The target is FlgN from Enterobacterales, a flagella synthesis protein that acts as a chaperone for flagellar hook-filament junction proteins. The starting design is a 90-residue minibinder with two helices and two strands. Both the complexes and the verdicts on them come from structure prediction; nothing here has been measured at the bench.

Target sequence: MNVESGALAPQDKHQLVKNLLAGITQDSESYHQLSQLLAKQRTAMIACRAQETEQINQQLMAYYAQLSASSRQRAAALRALNLPGDAQGMRFLISRLPQTLAATIGQRWQSLKQAAQTCQTLNERNGLLLTMQQEVMQSVLGDARETHDYLYSR

Starting design: MKLKYSPASEELKKKAKEFLEKFMKENPNVIIGPKGLFVPRDKDGNLLPPPPNGVIPVFAMVPKKGMSKEEFEEAQKEFMKKFEKVLDEQ

Co-folded model of the target and the binder:
Amino acid sequence: MNVESGALAPQDKHQLVKNLLAGITQDSESYHQLSQLLAKQRTAMIACRAQETEQINQQLMAYYAQLSASSRQRAAALRALNLPGDAQGMRFLISRLPQTLAATIGQRWQSLKQAAQTCQTLNERNGLLLTMQQEVMQSVLGDARETHDYLYSR
Amino acid sequence: MKLKYSPASEELKKKAKEFLEKFMKENPNVIIGPKGLFVPRDKDGNLLPPPPNGVIPVFAMVPKKGMSKEEFEEAQKEFMKKFEKVLDEQ
Repeated sequence: MNVESGALAPQDKHQLVKNLLAGITQDSESYHQLSQLLAKQRTAMIACRAQETEQINQQLMAYYAQLSASSRQRAAALRALNLPGDAQGMRFLISRLPQTLAATIGQRWQSLKQAAQTCQTLNERNGLLLTMQQEVMQSVLGDARETHDYLYSR
Repeated sequence: MKLKYSPASEELKKKAKEFLEKFMKENPNVIIGPKGLFVPRDKDGNLLPPPPNGVIPVFAMVPKKGMSKEEFEEAQKEFMKKFEKVLDEQ
């Protein structure tokens, strides 16, 4: 599709909306998986299972990268429809769709936002553990100077 | 959507340090020390919170020589139960 050639044909706009709906649905599942990983990581951190914590962290980073890329694709799809590439653009799109499709996309969009908010809350809880563990370890090892080199080994 | 790490309160950090020191005194067969956790940068090179260097020391429990696998696993379970109480008291 050549976006520079002007307004999109009706079938091309239909395909963009279909892809956008599929992406929203896929992202909601990804956020659900991410929330489960965040809960598992918290357990691993408080049990001092550092290898498991690191393995889960790598999986989390992969999901973050995937969701970031999907968000950019969503923004690009909205802009290809001459809408803002943000939540305002989503509201405009939903307001202009046939009633049945608007209800479906609207419901899926709200579910995605809720799943993302849940993950943000869980991530902030785990981040508190990370910052606390970092500062406590630095304080404890700073008190015992001869073990200072220990921090960089891992 | 950007994900953030929240800073820990000074009260929580103090309680966690006291707990860690007490636990190690009471459990001389384990060592609790740091293990580096790599936190990747985003595509623009920004470090995700909290660390600017991209590596975070997390608690790692290591058995001293002679400790059985079963004894070590029990120590990890005990640490988790007690530490979770410290976190919940916030």

In the starting complex, the binder's first helix lies along target residues M132 to V140, where L12, K13 and A16 pack on M132 and K13 also forms a salt bridge with E135. The strands sit between two target segments: L37 meets T53, E54 and N57, while F59 packs on C48, Q133, V136 and M137. M61 pairs with C48 through the backbone. On the second helix, M80 and F83 cover I46, and E84 forms a salt bridge with R42. The loop before the first helix runs past Y64, Q120 and N123.

Trial 1 makes the mutation P57Y on the second strand. It is predicted to be advantageous, and Y57 is carried forward. P57 packs only on Q134. Y57 still packs there, adds M137 and L141, and gains backbone hydrogen bonds with Q134. The larger aromatic side chain probably helps by covering more of this mostly hydrophobic patch.

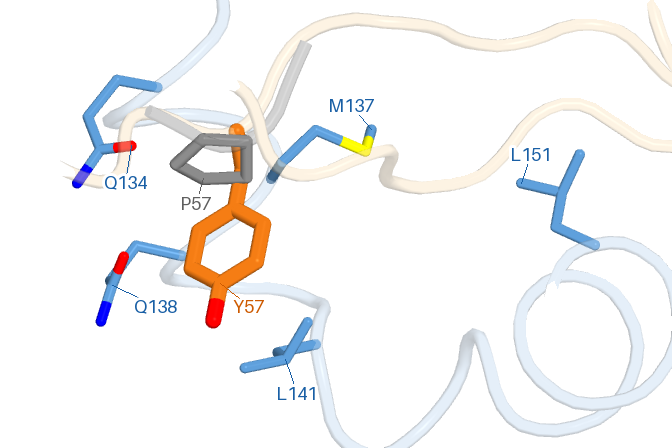
Close-up of P57Y, with the old side chain in gray, the new one in orange and target residues Q134, M137, Q138, L141 and L151 in blue. These views use one predicted model apiece and draw its polar contacts as dashes; the description keeps to bonds found in a majority of the models.

Trial 2 returns to the same position with Y57I. The mutation is predicted to be damaging, so Y57 stays. I57 makes only glancing contact with L130, Q134 and Q138, and the backbone hydrogen bonds to Q134 are gone. The pose also shifts: L20 gains M137 and V140, while Y5 and A8 lose their hydrogen bonds to E135. Isoleucine is hydrophobic but smaller than tyrosine, which may be why it leaves M137 and L141 uncovered.

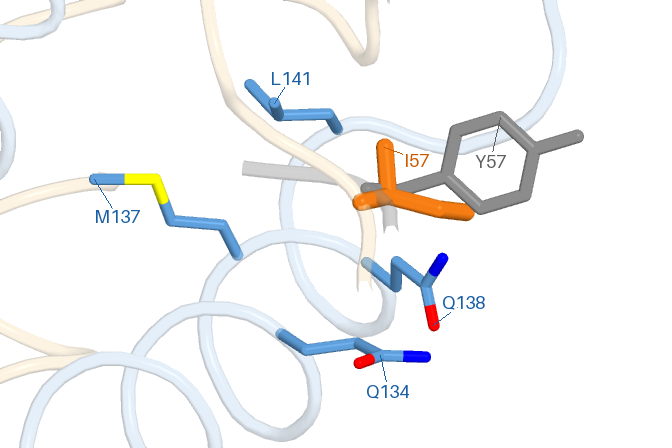
Close-up of Y57I, with target residues Q134, M137, Q138 and L141.

Trial 3 combines F59M/M61D, both on the second strand. Predicted affinity is much lower, and neither mutation is kept. In the best design so far, F59 packs on C48, M132, Q133, V136 and M137, and M61 packs on C48 while pairing with its backbone. With both changed, the prediction no longer places the binder reliably, so there are no new contacts to interpret. An acidic side chain at 61 probably suits the surroundings of C48 poorly, but the trial does not separate the two mutations.

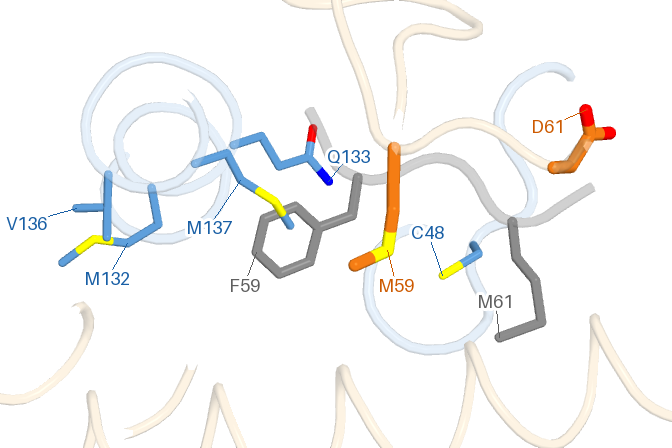
Close-up of F59M/M61D, with target residues C48, M132, Q133, V136 and M137.

Trial 4 makes the mutation M1L at the start of the binder. It is predicted to be tolerated, with essentially no change, and M1 is retained. M1 packs on L34, Y64, C119, Q120 and N123; L1 keeps Y64, C119 and Q120, and exchanges L34 and N123 for Y31. The two side chains are both hydrophobic and similar in size, which plausibly explains the small effect.

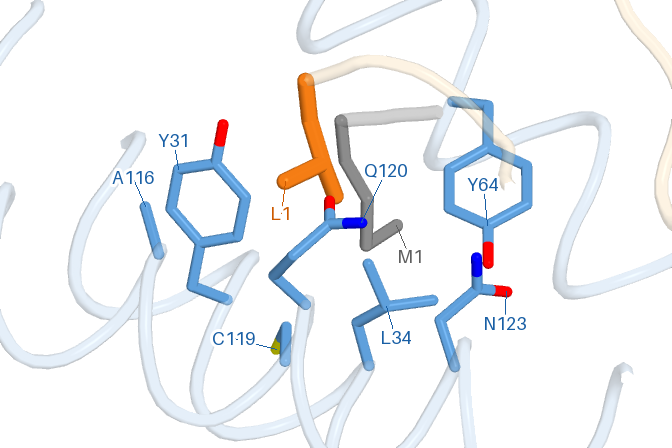
Close-up of M1L, with target residues Y31, L34, Y64, A116, C119, Q120 and N123.

Trial 5 pairs K35Y on the first strand with F59S on the second. The combination is predicted to be damaging and is dropped. Y35 keeps the packing on A50, adds L151 and forms a hydrogen bond to E54. S59, by contrast, retains only C48 from the wide contact made by F59. M1 also loses L34, C119 and Q120. The gains at 35 do not rescue the design, but the contacts cannot show how much each mutation contributes.

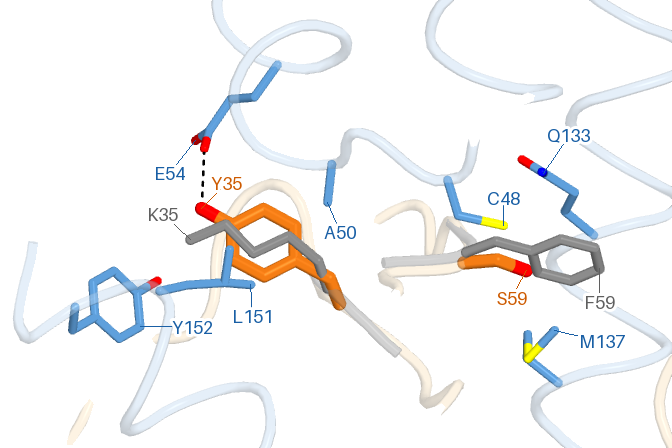
Close-up of K35Y/F59S, with target residues C48, A50, E54, Q133, M137, L151 and Y152.

Trial 6 joins K17P in the first helix to D88E near the end of the second. Predicted affinity is lower, and K17 and D88 remain. K17 packs on V140, whereas P17 packs on V136 instead. D88 only grazes R42, and E88 has no lasting contact. Elsewhere, K13 loses V136 and M1 loses L34 and N123. Losing lysine's long, charged side chain is a possible cause, though D88E was made at the same time.

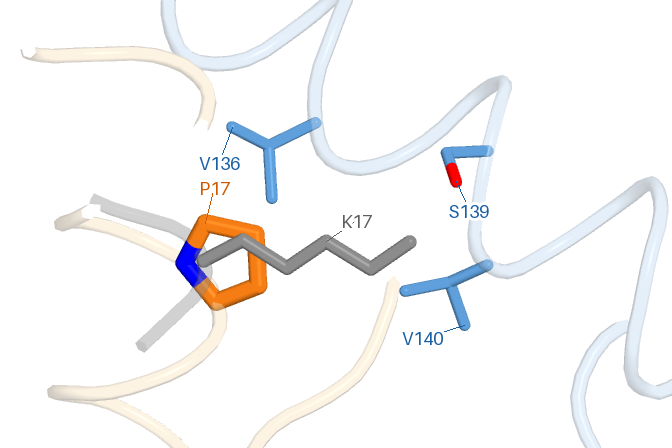
Close-up of K17P, with target residues V136, S139 and V140.

Trial 7 tests P63F on the second strand with Q76Y on the second helix. Predicted affinity is much lower, and both original residues are kept. P63 lies at the edge, just brushing Y150, while Q76 packs on R49. The model gives no dependable arrangement for the double mutant. Exchanging the polar amide of Q76 for a bulky ring beside R49 may be hard to accommodate, but P63F could equally be responsible.

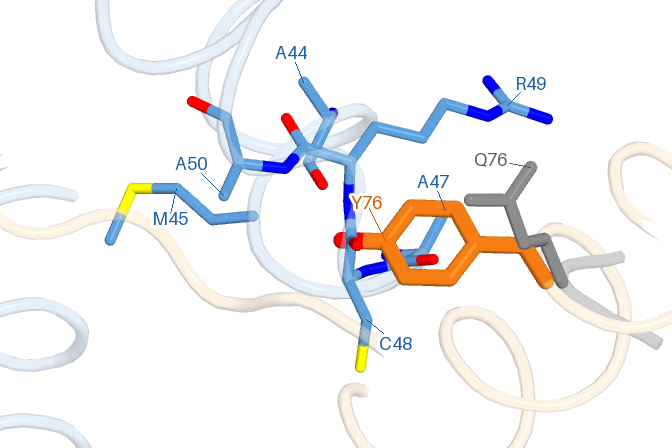
Close-up of Q76Y laid onto the earlier design's pose, with target residues A44, M45, A47, C48, R49 and A50.

Trial 8 replaces an isoleucine on each strand with glycine, I31G/I56G. The pair is predicted to be damaging and is not adopted. I31 has only slight contact with T147, which G31 loses. I56 packs on L130 and Q134, but G56 merely grazes Q134. The pose moves, with L20 reaching M137 and E21 reaching V140, while A8 loses its hydrogen bond to E135. Glycine has no side chain to cover L130, a likely part of the cost.

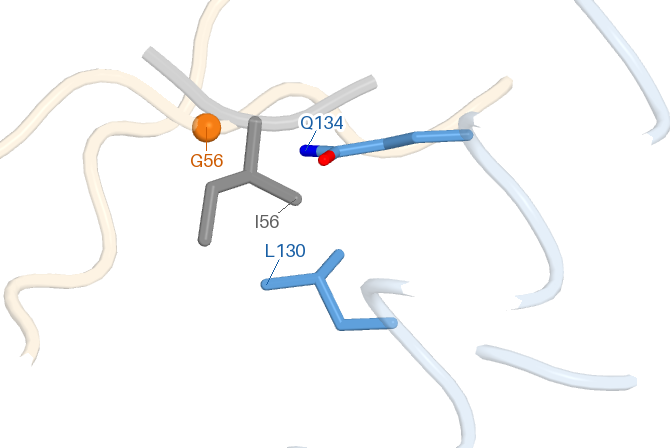
Close-up of I56G, with target residues L130 and Q134.

Trial 9 combines L37M on the first strand with F59N on the second. Predicted affinity is higher, and M37 and N59 both join the best design so far. M37 packs on T53 as well as E54, where L37 reached only E54. N59 keeps C48 and M137 but gives up M132, Q133, V136 and the backbone hydrogen bond to Q133. The pose shifts, bringing Y5 to R125, K17 to S139 and L20 to M137, while M1 leaves L34, Y64 and C119. The contacts do not show which mutation helps, or why losing so much packing at 59 is acceptable.

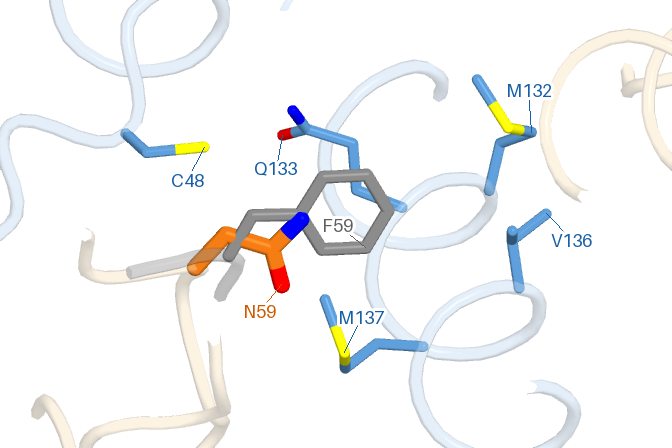
Close-up of F59N, with target residues C48, M132, Q133, V136 and M137.

Trial 10 makes P52Y in a loop and M80A on the second helix. Together they are predicted to be advantageous, and Y52 and A80 are carried forward. Residue 52 has no lasting target contact before or after. A80, though much smaller than M80, still packs on I46 and A47. The pose shifts again: K17 gains a salt bridge with D143 and M37 gains N57, while N59 loses M137. The new pairing of opposite charges may contribute, but the benefit cannot be assigned to either mutation.

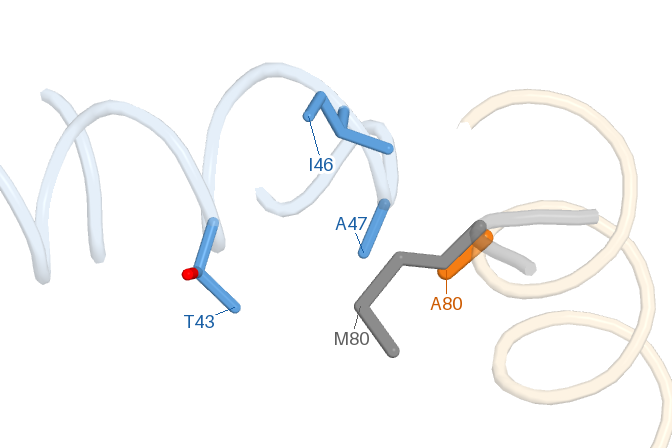
Close-up of M80A, with target residues T43, I46 and A47.

Trial 11 changes two neighboring loop residues, L48M/P49L. The pair is predicted to be neutral, and the best design so far is unchanged. L48 packs on M61, a contact that M48 nearly loses. In turn, L49 packs on Y64, where P49 had only brushed N123. Q76 also loses a hydrogen bond to the backbone of C48. One hydrophobic contact seems to be traded for another, with little net effect.

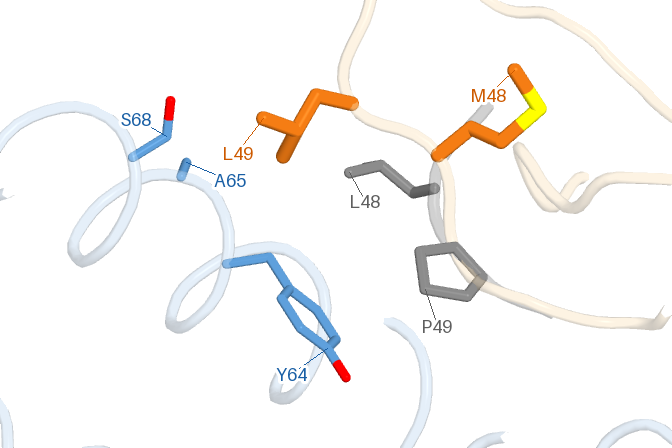
Close-up of L48M/P49L, with the old binder laid onto the new pose and target residues Y64, A65 and S68.

Trial 12 tests N59V alone. It is predicted to be strongly damaging, so N59 stays. N59 packs only on C48; V59 packs on C48, Q133 and M137, yet the design fares far worse. The pose shifts, and K17 loses both S139 and its salt bridge with D143, while A16 loses V136. Losing that charge pairing may outweigh the added packing, although the contacts do not show why valine would cause it.

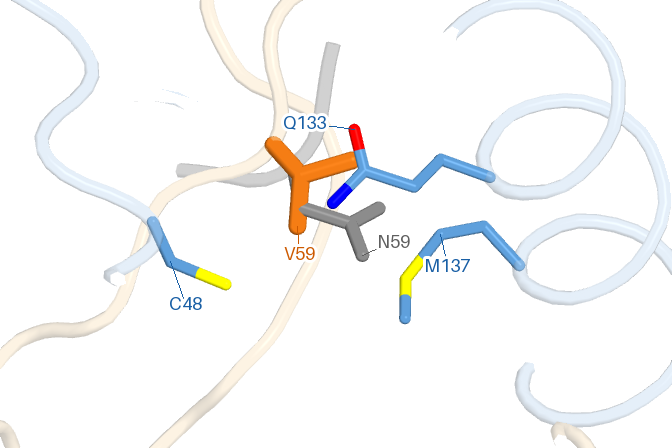
Close-up of N59V, with target residues C48, Q133 and M137.

Trial 13 combines I32K on the first strand with F83M on the second helix. Predicted affinity is much lower, and I32 and F83 are retained. I32 lies lightly against C48 and M137, and F83 packs on I46, M132 and Q133. The double mutant has no trustworthy placement on the target. A positive charge near C48 and M137 is a likely problem, but the loss of the aromatic ring at 83 cannot be ruled out.

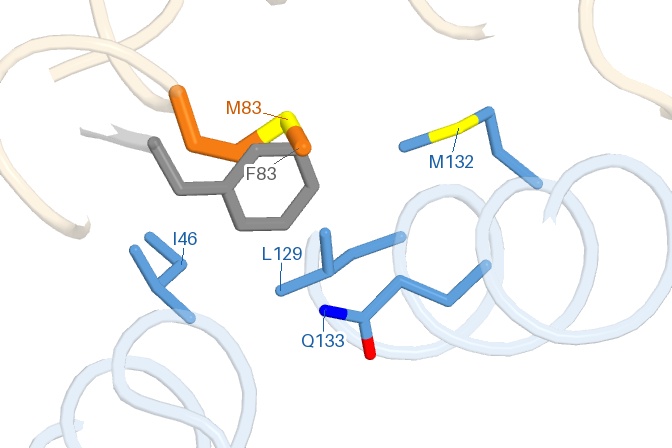
Close-up of F83M, with target residues I46, L129, M132 and Q133.

Trial 14 makes K17A on the first helix and Q76L on the second. The pair is predicted to be strongly damaging and is rejected. K17 packs on S139 and V140, hydrogen-bonds to S139 and forms the salt bridge with D143; A17 only skims V136 and V140. Q76 hydrogen-bonds to the backbone of A47 and C48, while L76 just grazes A47 and R49. Neither replacement can supply the polar interactions it removes, a plausible reason for the loss, though their shares remain unknown.

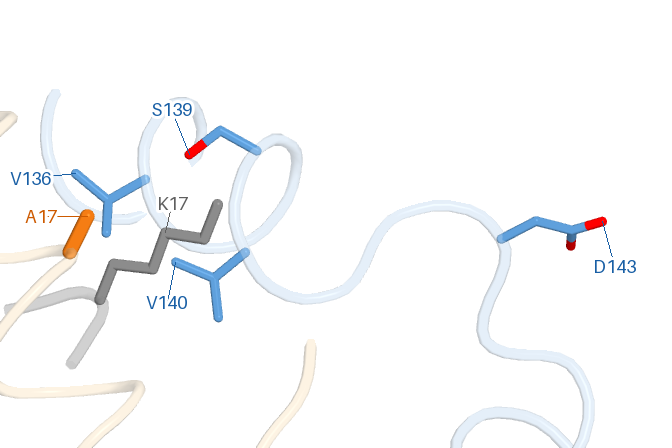
Close-up of K17A, with target residues V136, S139, V140 and D143.

Trial 15 joins Y5Q in the leading loop to N59Y on the second strand. Predicted affinity is much lower, and neither mutation is kept. Y5 packs on T121 and R125, but Q5 has no lasting contact. Y59 leaves C48 for M137 and L141. The shifted pose gains a salt bridge between D88 and R42, yet K17 loses its own with D143. That lost charge pairing may matter, but the two mutations cannot be judged separately.

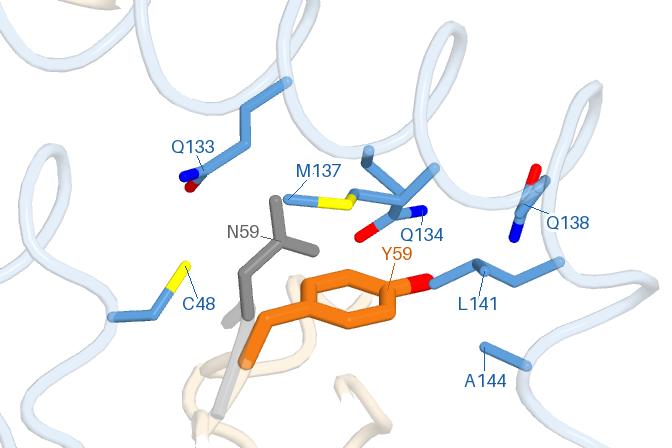
Close-up of N59Y, with target residues C48, Q133, Q134, M137, Q138, L141 and A144.

The best design overall is therefore the one from trial 10, carrying P57Y, L37M, F59N, P52Y and M80A. Its predicted affinity is far higher than that of the starting design.

Final design: MKLKYSPASEELKKKAKEFLEKFMKENPNVIIGPKGMFVPRDKDGNLLPPPYNGVIYVNAMVPKKGMSKEEFEEAQKEFAKKFEKVLDEQ

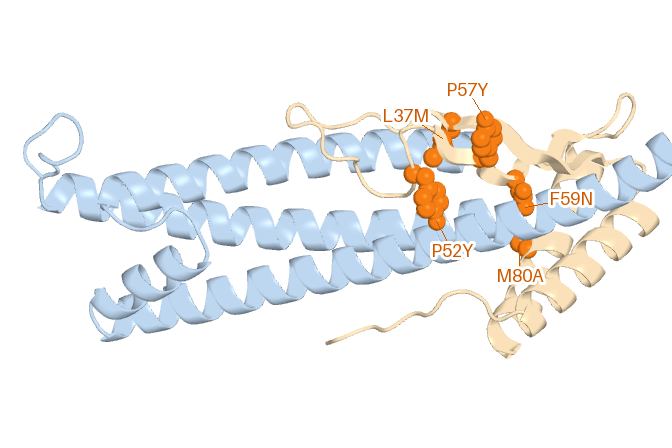
The whole final complex, with the target in pale blue, the binder in pale orange and the side chains that differ from the start as orange spheres.

The predictions favor a binder that combines hydrophobic cover with well-placed charges. On the first helix, position 17 appears to need a lysine that can reach S139, V140 and D143: proline and alanine both accompany losses, though each came with a second mutation. K13 adds a salt bridge with E135, and on the second helix E84 does the same with R42; neither was varied.

On the strands, position 57 favors tyrosine over proline and isoleucine, the clearest lesson because both comparisons are single mutations. Its packing on M137 and L141 is not a steady feature of the final complex, however, so the reason is less certain than the preference. Position 56 probably needs a hydrophobic side chain over L130, and methionine at 37 suits T53, E54 and N57. Position 59 is sensitive and harder to explain: asparagine is favored in the final setting, valine alone is strongly disfavored, and tyrosine fails alongside Y5Q. More packing there does not mean a better prediction.

On the second helix, position 76 seems to want glutamine's polar side chain near A47 and C48, a small alanine at 80 fits against I46 and A47, and an aromatic residue at 83 is the safer choice beside I46 and M132. The predictions advise against placing charge near C48 and M137, removing side chains over L130, or disturbing the pairing of K17 with D143. Most of these cautions rest on paired mutations, so single changes would be the natural way to test them.